How does an antibody grip a surface where acidic side chains, which are costly to strip of water, lie beside greasy ones that favor burial? That is the problem posed by this site on a bacterial DUF3791 domain-containing protein. Nothing here has been measured: every structure and every effect on binding is a computed prediction.

Target: MTANPILLQKKYSRVIECFAKQQGLSLDAALDFFYHSQVYQLIRDGVSDMHCMSDAYLAEELKQEYEEKVPVNEVVKEKTK

Starting antibody Fv: VH: QVQLVQSGAEVKKPGSSVKVSCKASGGRSKRKLFSWVRQAPGQGLEWMGWILLENGNTNYAQKFQGRVIITADESSNTAYMELNSLKSEDTAVYYCAKLSYLPLPGGSLRLLWDFDIWGQGTMVTVSS VL: DIVLTQTPLSLPVSLGDQASISCRSSQSLLGSNGENQLHWYLQKPGQSPKLLIYKASNRASGVPDRFSGSGSGTDFTLKISRVEAEDLGVYFCSQTGYDLSMTFGAGTKLELK

Predicted structure:
């Protein structure tokens, strides 16, 4: 079961912004991580109505995936080069 | 990179117990499922049980129910497997494996297979 | 009790050959969400098992595209399009239950002729 595409796109934007702010990441870095994440795939594919969860809930699960994948000493916050 | 490091090899007498540790270095998520799998010499893989790091919930294979105790310490990112009443048939390499998981609405867990990783194994030899 | 039956138990090959390994389950591994809970591991000599394929057909990160998985329900196949020396070892299929318990097949040894 999939949610309305327009509402999902807006949901993605809010989750990405929440995640980026929490982790101190550029929006580009947060966007890249989100669209390669398992959290995104579950929301996109309508698994267990994940698309109905709050933005903060989804950002927390994205944070957990990020923290497992990206070690602290390899965190790169890219702003402008 | 995430790495699982297990405690060293052990030689045990029948009737005794062994406790093997498995420390995850790297990876900061509390959403870890640690699984214990053993392999007798020249044999296949045998699942023993799992533990969730975050809350300590366990599930044991029926064969080992009553003999195995799996525990975890979230603060040290470490899981433990204790096997009691050892027999010569328990001689094996004991592996820990870790998967991340994502809790779903309704209480079930979705395993994140991109995060599957195995420790180096711990040889346990049970001999009289 | 789910039983996984692998065939063959030993598969002699020459480098560059195509190889095919079968795993048959005593019960369907197709979940209600349309995903098959069947996975493939390689254990090279002296090493821990390493995940190759999860949920029947998804390659794990870093696994070369010469590995492919297929099948659904009770019958599953792992194929290697061109065997390389680093592919030698024992291949295990595995299943996960709803309680996240695991079962392993007996293994298929891929070895040089």
């Amino acid at each position: 079961m999939t949610a309305n595409p327009i509402l999902l796109q807006k949901k993605y934007s809010r989750v990405i912004e929440c995640f980026a702010k929490q982790q101190g990441l550029s929006l580009d870095a947060a966007l890249d991580f989100f669209y390669h994440s398992q959290v995104y795939q579950l929301i996109r594919d309508g698994v267990s109505d994940m698309h109905c969860m709050s933005d903060a809930y989804l950002a927390e699960e994205l944070k957990q995936e990020y923290e497992e994948k990206v070690p602290v000493n390899e965190v790169v916050k890219e702003k402008t080069k | 990179q995430v790495q699982l490091v297990q405690s060293g090899a052990e030689v045990k007498k029948p009737g005794s117990s062994v406790k093997v540790s498995c420390k995850a270095s790297g990876g900061r998520s509390k959403r870890k499922l640690f699984s214990w799998v053993r392999q007798a010499p020249g044999q296949g893989l045998e699942w023993m049980g799992w533990i969730l790091l975050e809350n300590g919930n366990t599930n044991y294979a029926q064969k080992f129910q009553g003999r195995v105790i799996i525990t975890a310490d979230e603060s040290s990112n470490t899981a433990y497997m204790e096997l009691n009443s050892l027999k010569s048939e328990d001689t094996a390499v004991y592996y820990c494996a870790k998967l991340s998981y994502l809790p779903l609405p309704g209480g079930s867990l979705r395993l994140l297979w991109d995060f599957d990783i195995w420790g180096q194994g711990t040889m346990v030899t049970v001999s009289s | 009790d789910i039983v996984l039956t692998q065939t063959p138990l030993s598969l002699p090959v020459s480098l560059g050959d195509q190889a095919s390994i079968s795993c048959r389950s005593s019960q369907s591994l197709l979940g209600s969400n349309g995903e098959n809970q069947l996975h493939w591991y390689l254990q090279k000599p002296g090493q821990s098992p390493k995940l190759l394929i999860y949920k029947a057909s998804n390659r794990a990160s870093g696994v070369p595209d010469r590995f492919s998985g297929s099948g659904s329900g009770t019958d599953f196949t792992l194929k290697i399009s061109r065997v390389e020396a680093e592919d030698l070892g024992v291949y295990f299929c595995s299943q996960t239950g709803y309680d996240l318990s695991m079962t392993f097949g007996a293994g298929t040894k891929l070895e040089l002729k």

Binder residues are marked HC (heavy chain) or LC (light chain) and numbered sequentially along each chain. Residues without a prefix belong to the target. Each variant is built on the running best and compared with it.

Q: HC R31, in CDR-H1, forms a salt bridge with E61 and rests against Q64. Is any binding benefit predicted from HC R31H?

A: None; it is a predicted liability. The variant cannot be placed reliably on the target. Histidine is shorter and mostly uncharged, so it probably cannot keep the salt bridge.

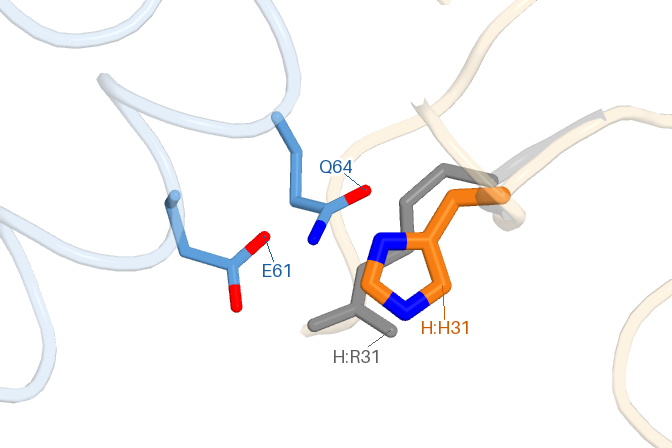
HC R31H on the earlier pose near E61 and Q64, with the old side chain gray, the new one orange and target residues blue, as in the other close-ups. The close-ups each come from a single predicted structure, whose polar contacts are dashed; the description keeps to bonds found in a majority of the models.

Q: HC R31F replaces the same partner of E61 and Q64 with an aromatic ring. Is its modelled effect on affinity enhancing, neutral or detrimental?

A: Detrimental, again with an uncertain binding position. Phenylalanine offers E61 neither charge nor a hydrogen bond, which may be why.

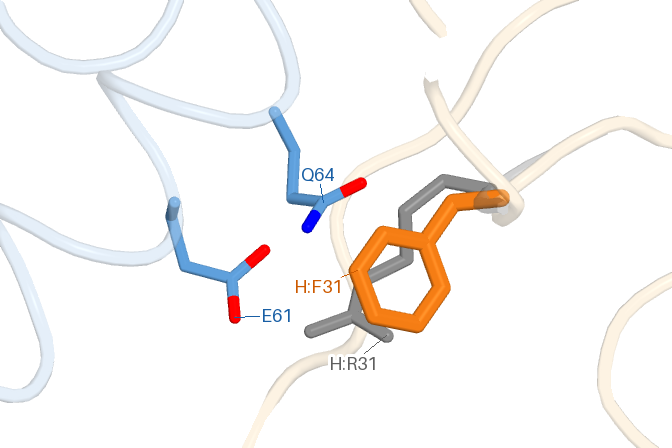
HC R31F overlaid on the earlier pose, beside E61 and Q64.

Q: HC P105, in CDR-H3, lies against S48, M50 and M53. Would you expect a stronger or weaker binder from HC P105N?

A: Weaker, by prediction, and no dependable complex emerges. Proline likely both stiffens the loop and suits the methionines, whereas asparagine is flexible and polar.

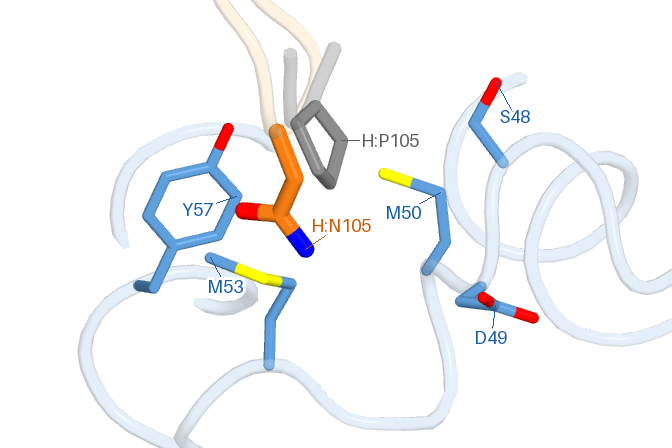
HC P105N overlaid on the earlier pose, near S48, M50 and M53.

Q: HC R110, in CDR-H3, touches L42. Is the binder predicted to be worse after HC R110H?

A: No, it is expected to bind about the same, and the running best stays. Histidine still touches L42, and HC L102 picks up Q38. This nonpolar contact apparently does not need arginine's charge.

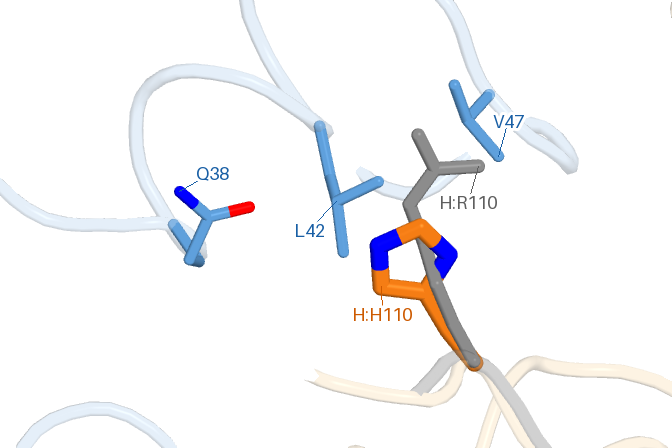
HC R110H with Q38, L42 and V47.

Q: In CDR-H3, HC P103 touches E61 and hydrogen-bonds to Y57 through its backbone, while HC S108 has no lasting contact. Does HC P103K + S108Q bring a predicted benefit?

A: Yes, a large one, and this becomes the running best. The HC K103 backbone bonds to both Y57 and E61, and HC Q108 grazes S48, though HC K30 loses its bond to Q64 and HC L102 leaves L42. Lysine has the backbone NH that proline lacks, a plausible advantage, but this variant cannot separate the replacements.

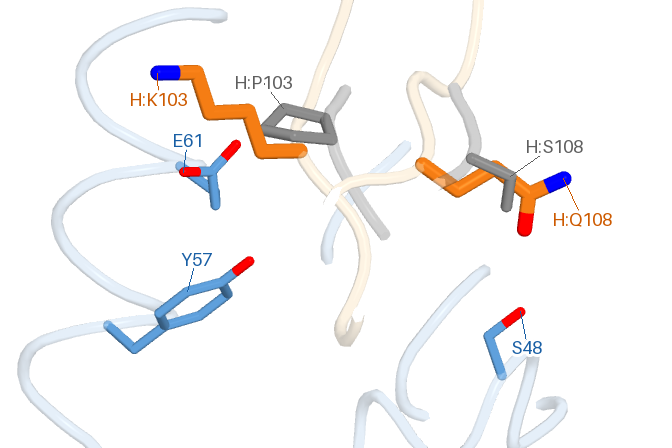
HC P103K + S108Q with S48, Y57 and E61.

Q: HC R110 still touches L42, and LC N33, in CDR-L1, makes no persistent contact. How would you classify the predicted effect of HC R110N + LC N33G?

A: Enhancing, and both are carried forward. HC N110 keeps L42, while LC G33 stays unengaged. HC S100 gains E68 and HC L102 gains Q38, but HC R28 and HC S29 lose hydrogen bonds. These shifts do not clearly explain the gain or assign it to either replacement.

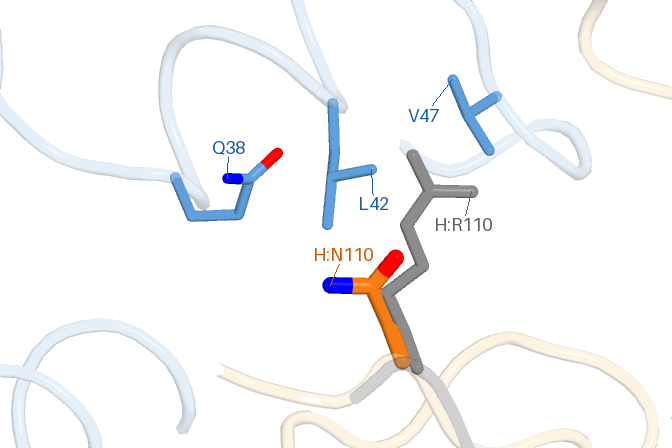
HC R110N with Q38, L42 and V47.

Q: HC R28, in CDR-H1, pairs with E67, touches V72 and bonds to the V70 backbone; HC P105 meets S48, M50 and M53. Is HC R28N + P105Y modelled as stronger or weaker?

A: Much weaker. HC N28 only brushes E67, and HC Y105 keeps just M53. Asparagine probably lacks the reach and tyrosine may fit poorly, though their shares are unknown.

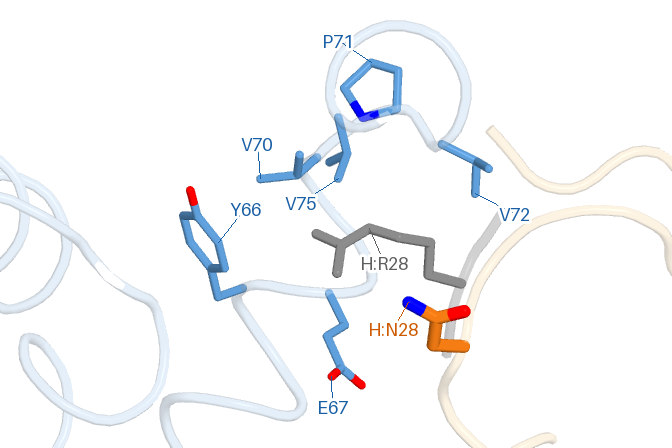
HC R28N with Y66, E67, V70 and V72.

Q: HC K103 bonds to Y57 and E61, and HC P105 sits by S48 and the methionines. Does HC K103N + P105F make a worse predicted binder than the running best?

A: Yes, far worse, with no trustworthy placement. Changing both may distort this stretch of CDR-H3, but neither can be blamed alone.

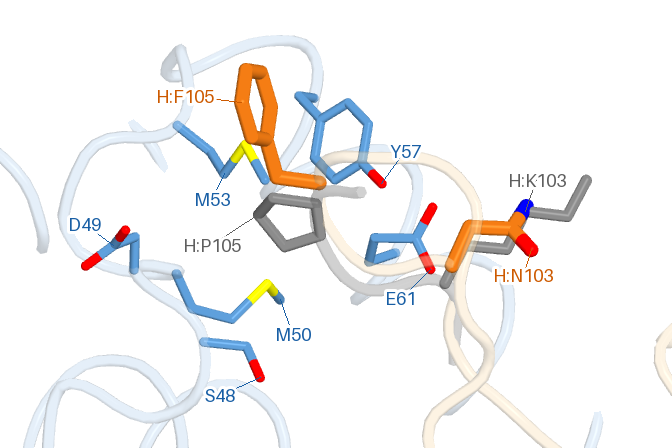
HC K103N + P105F with S48, M50, M53, Y57 and E61.

Q: HC L52, in CDR-H2, has no consistent contact with the target. Is there any modelled benefit from HC L52Q?

A: None; predicted binding suffers. Glutamine makes no contact either. HC R28 and HC S29 regain hydrogen bonds, while HC L112 loses E65. The cause is unclear, although leucine may support the neighboring loops.

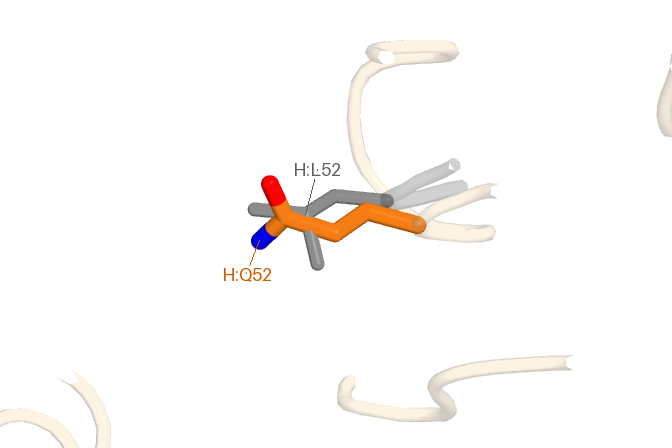
HC L52Q, with no target residue close enough to draw.

Q: HC P105R puts a positive charge where proline contacts S48, M50 and M53. Is the computed effect on affinity enhancing, neutral or detrimental?

A: Detrimental. Arginine forms a salt bridge with D49 and keeps M53, but gives up S48 and M50. An ion pair seemingly cannot repay the loss of proline's fit and rigidity.

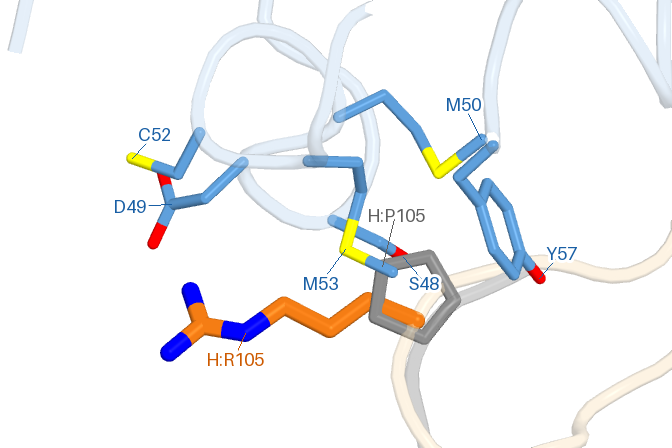
HC P105R with S48, D49, M50 and M53.

Q: HC R28 engages E67, V70 and V72, while HC K30 just skims Q64. Would HC R28K + K30T give a stronger or weaker predicted binder?

A: Weaker. HC K28 pairs with E74 instead, and HC T30 is out of contact. Lysine may be a poor substitute for arginine's broad, hydrogen-bonding tip, though the threonine could also contribute.

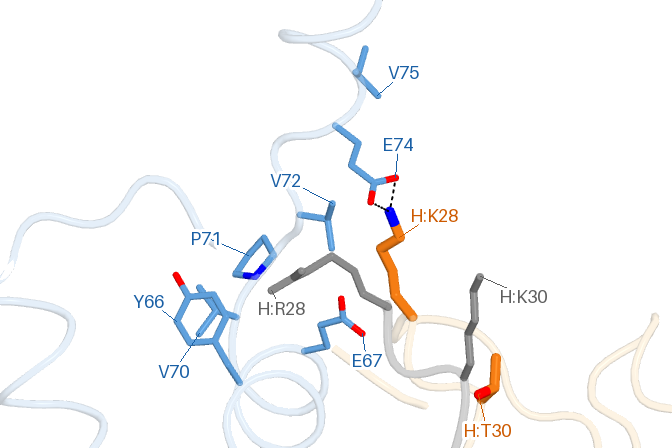
HC R28K + K30T with E67, V70, V72 and E74.

Q: In CDR-H3, HC L102 contacts Q38, V39 and E61, and HC L112 contacts Q38 and E65. Is binding expected to be worse after HC L102Y + L112F?

A: Yes, much worse. HC Y102 shifts to L42 and M50, HC F112 retains only Q38, and HC N110 loses L42. Together, the rings may be too bulky for spaces that suit leucine.

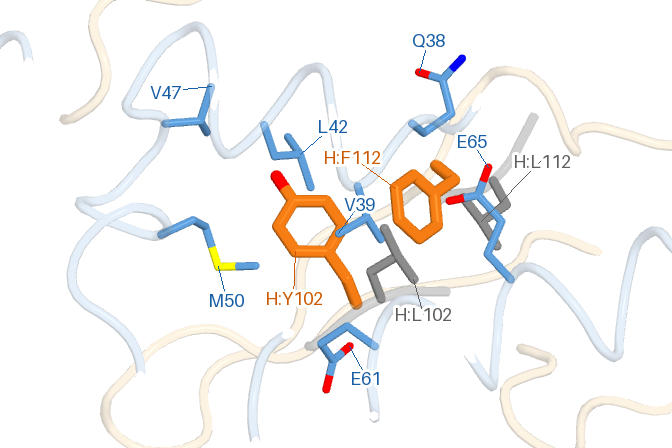
HC L102Y + L112F with Q38, V39, L42, M50, E61 and E65.

Q: HC K103 bonds to Y57 and E61, and HC N110 touches L42. Is any benefit predicted from HC K103P + N110I?

A: No, the pair is a predicted liability. Isoleucine keeps L42. Proline keeps the Y57 bond but merely touches E61, and HC L102 loses Q38 and V39. The missing backbone NH is a plausible, unisolated cause.

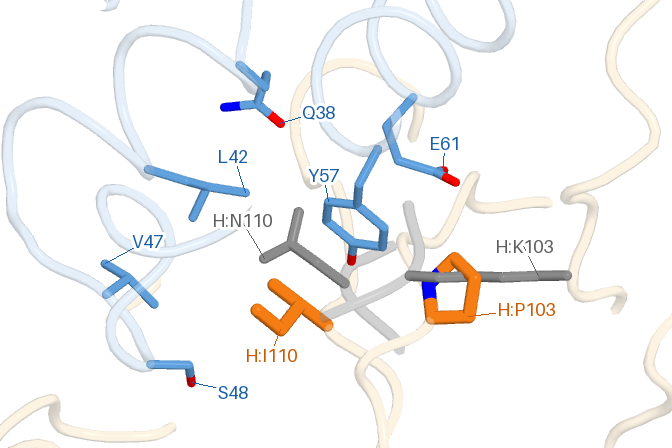
HC K103P + N110I with L42, Y57 and E61.

Q: HC S29, in CDR-H1, rests on E68, and HC L102 on Q38, V39 and E61. How would you classify the modelled effect of HC S29N + L102F?

A: Strongly detrimental, despite added contacts. HC N29 bonds to the Q64 backbone and reaches E67; HC F102 adds L42 and E65, while HC N110 loses L42. Crowding is possible, but the contacts do not settle it.

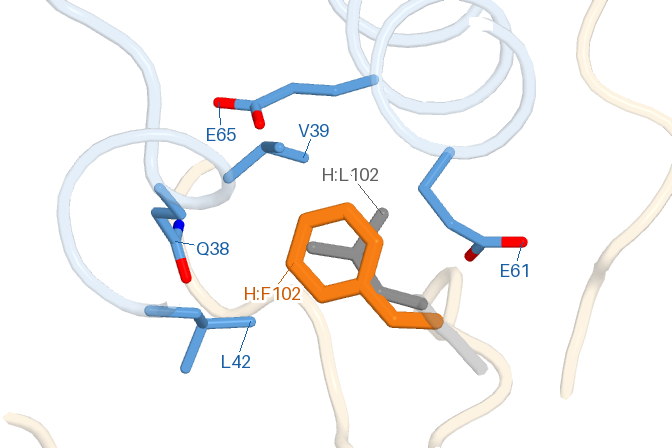
HC L102F with Q38, V39, L42, E61 and E65.

Q: HC R31 pairs with E61 and touches Q64; HC L112 lies against Q38 and E65. Should HC R31K + L112E yield a stronger or weaker predicted binder?

A: Far weaker, and its position on the target is uncertain. Lysine may not reproduce arginine's geometry, and glutamate may be repelled by E65. Either or both could be responsible.

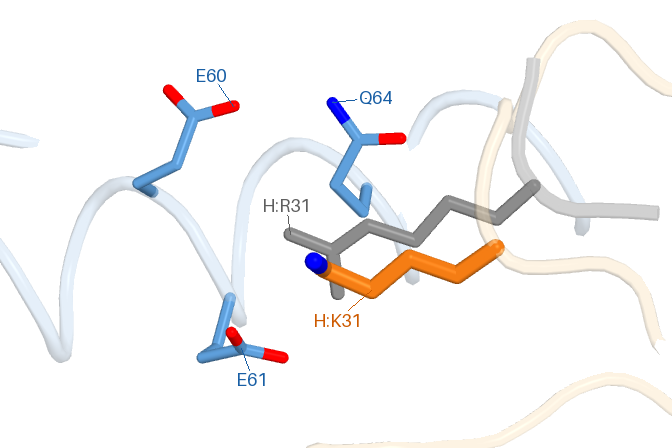
HC R31K with E60, E61 and Q64.

Q: HC S29 contacts E68. Is HC S29H computed to bind worse than the running best?

A: Yes, it is predicted to bind worse, although histidine bonds to the Q64 backbone and touches E67 and E68. The contacts do not account for this; a larger residue may strain the loop.

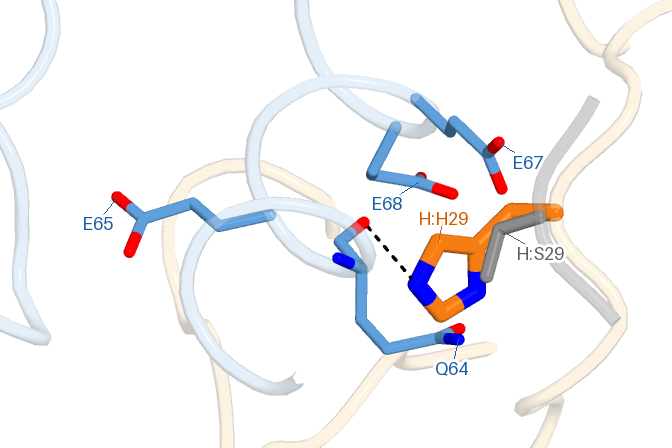
HC S29H with Q64, E67 and E68.

Q: HC K103 bonds through its backbone to Y57 and E61. Does HC K103P alone offer any predicted benefit?

A: None; it is a major predicted liability, leaving no reliable pose. This isolates the value of lysine over proline, probably through its backbone NH and perhaps its charge. Why the loss is milder alongside HC N110I is unclear.

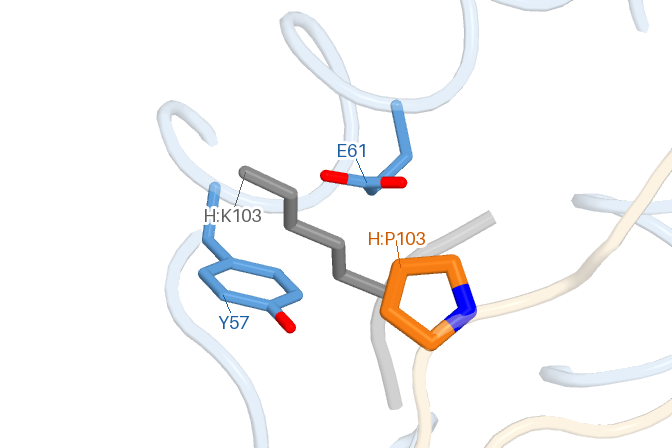
HC K103P overlaid on the earlier pose, beside Y57 and E61.

Q: HC F115, in CDR-H3, lies against E68 and K69. Is the predicted effect of HC F115K enhancing, neutral or detrimental?

A: Enhancing, and it becomes the running best. Yet lysine holds no lasting contact, and HC R28 loses its salt bridge with E67. The contacts leave the gain unexplained, though longer-range attraction to the acidic surface is possible.

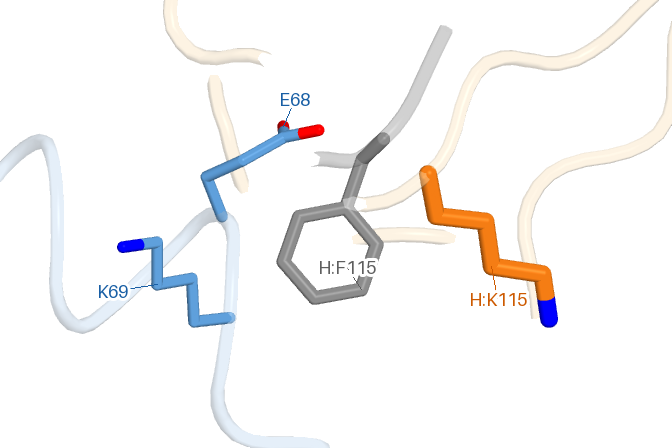
HC F115K with E68 and K69.

The best design overall carries HC P103K + S108Q + R110N + F115K and LC N33G. It has a confidently modelled interface and is predicted to bind far better than the start.

Final design: VH: QVQLVQSGAEVKKPGSSVKVSCKASGGRSKRKLFSWVRQAPGQGLEWMGWILLENGNTNYAQKFQGRVIITADESSNTAYMELNSLKSEDTAVYYCAKLSYLKLPGGQLNLLWDKDIWGQGTMVTVSS VL: DIVLTQTPLSLPVSLGDQASISCRSSQSLLGSGGENQLHWYLQKPGQSPKLLIYKASNRASGVPDRFSGSGSGTDFTLKISRVEAEDLGVYFCSQTGYDLSMTFGAGTKLELK

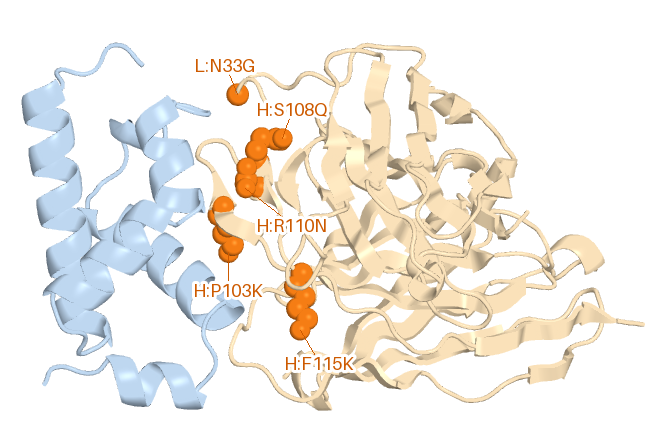
The final complex, with the target pale blue, the binder pale orange and side chains that differ from the start as orange spheres.

Along the target's acidic helix, the predictions favor positive charges and hydrogen-bond donors. HC R31 pairs with E61, HC K98 pairs with E68, and HC R28 reaches the backbone of Y66 and V70. Lysine at HC 103 offers its backbone to Y57 and E61, and lysine is preferred to phenylalanine at HC 115.

Elsewhere they favor compact nonpolar side chains: HC L102 against Q38 and V39, HC L104 against L42 and M50, HC P105 against M50 and M53, and HC L112 against Q38 and E65. The leucine at HC 104 is never varied, and the evidence for HC 102 and HC 112 comes only from paired replacements. HC 110 reaches L42 with several kinds of side chain.

The predictions argue against replacing HC R28, HC R31 or HC P105, putting proline at HC 103, enlarging HC S29, adding rings at HC 102, or swapping HC L52 for glutamine. On this target, extra contacts alone do not mean better predicted binding.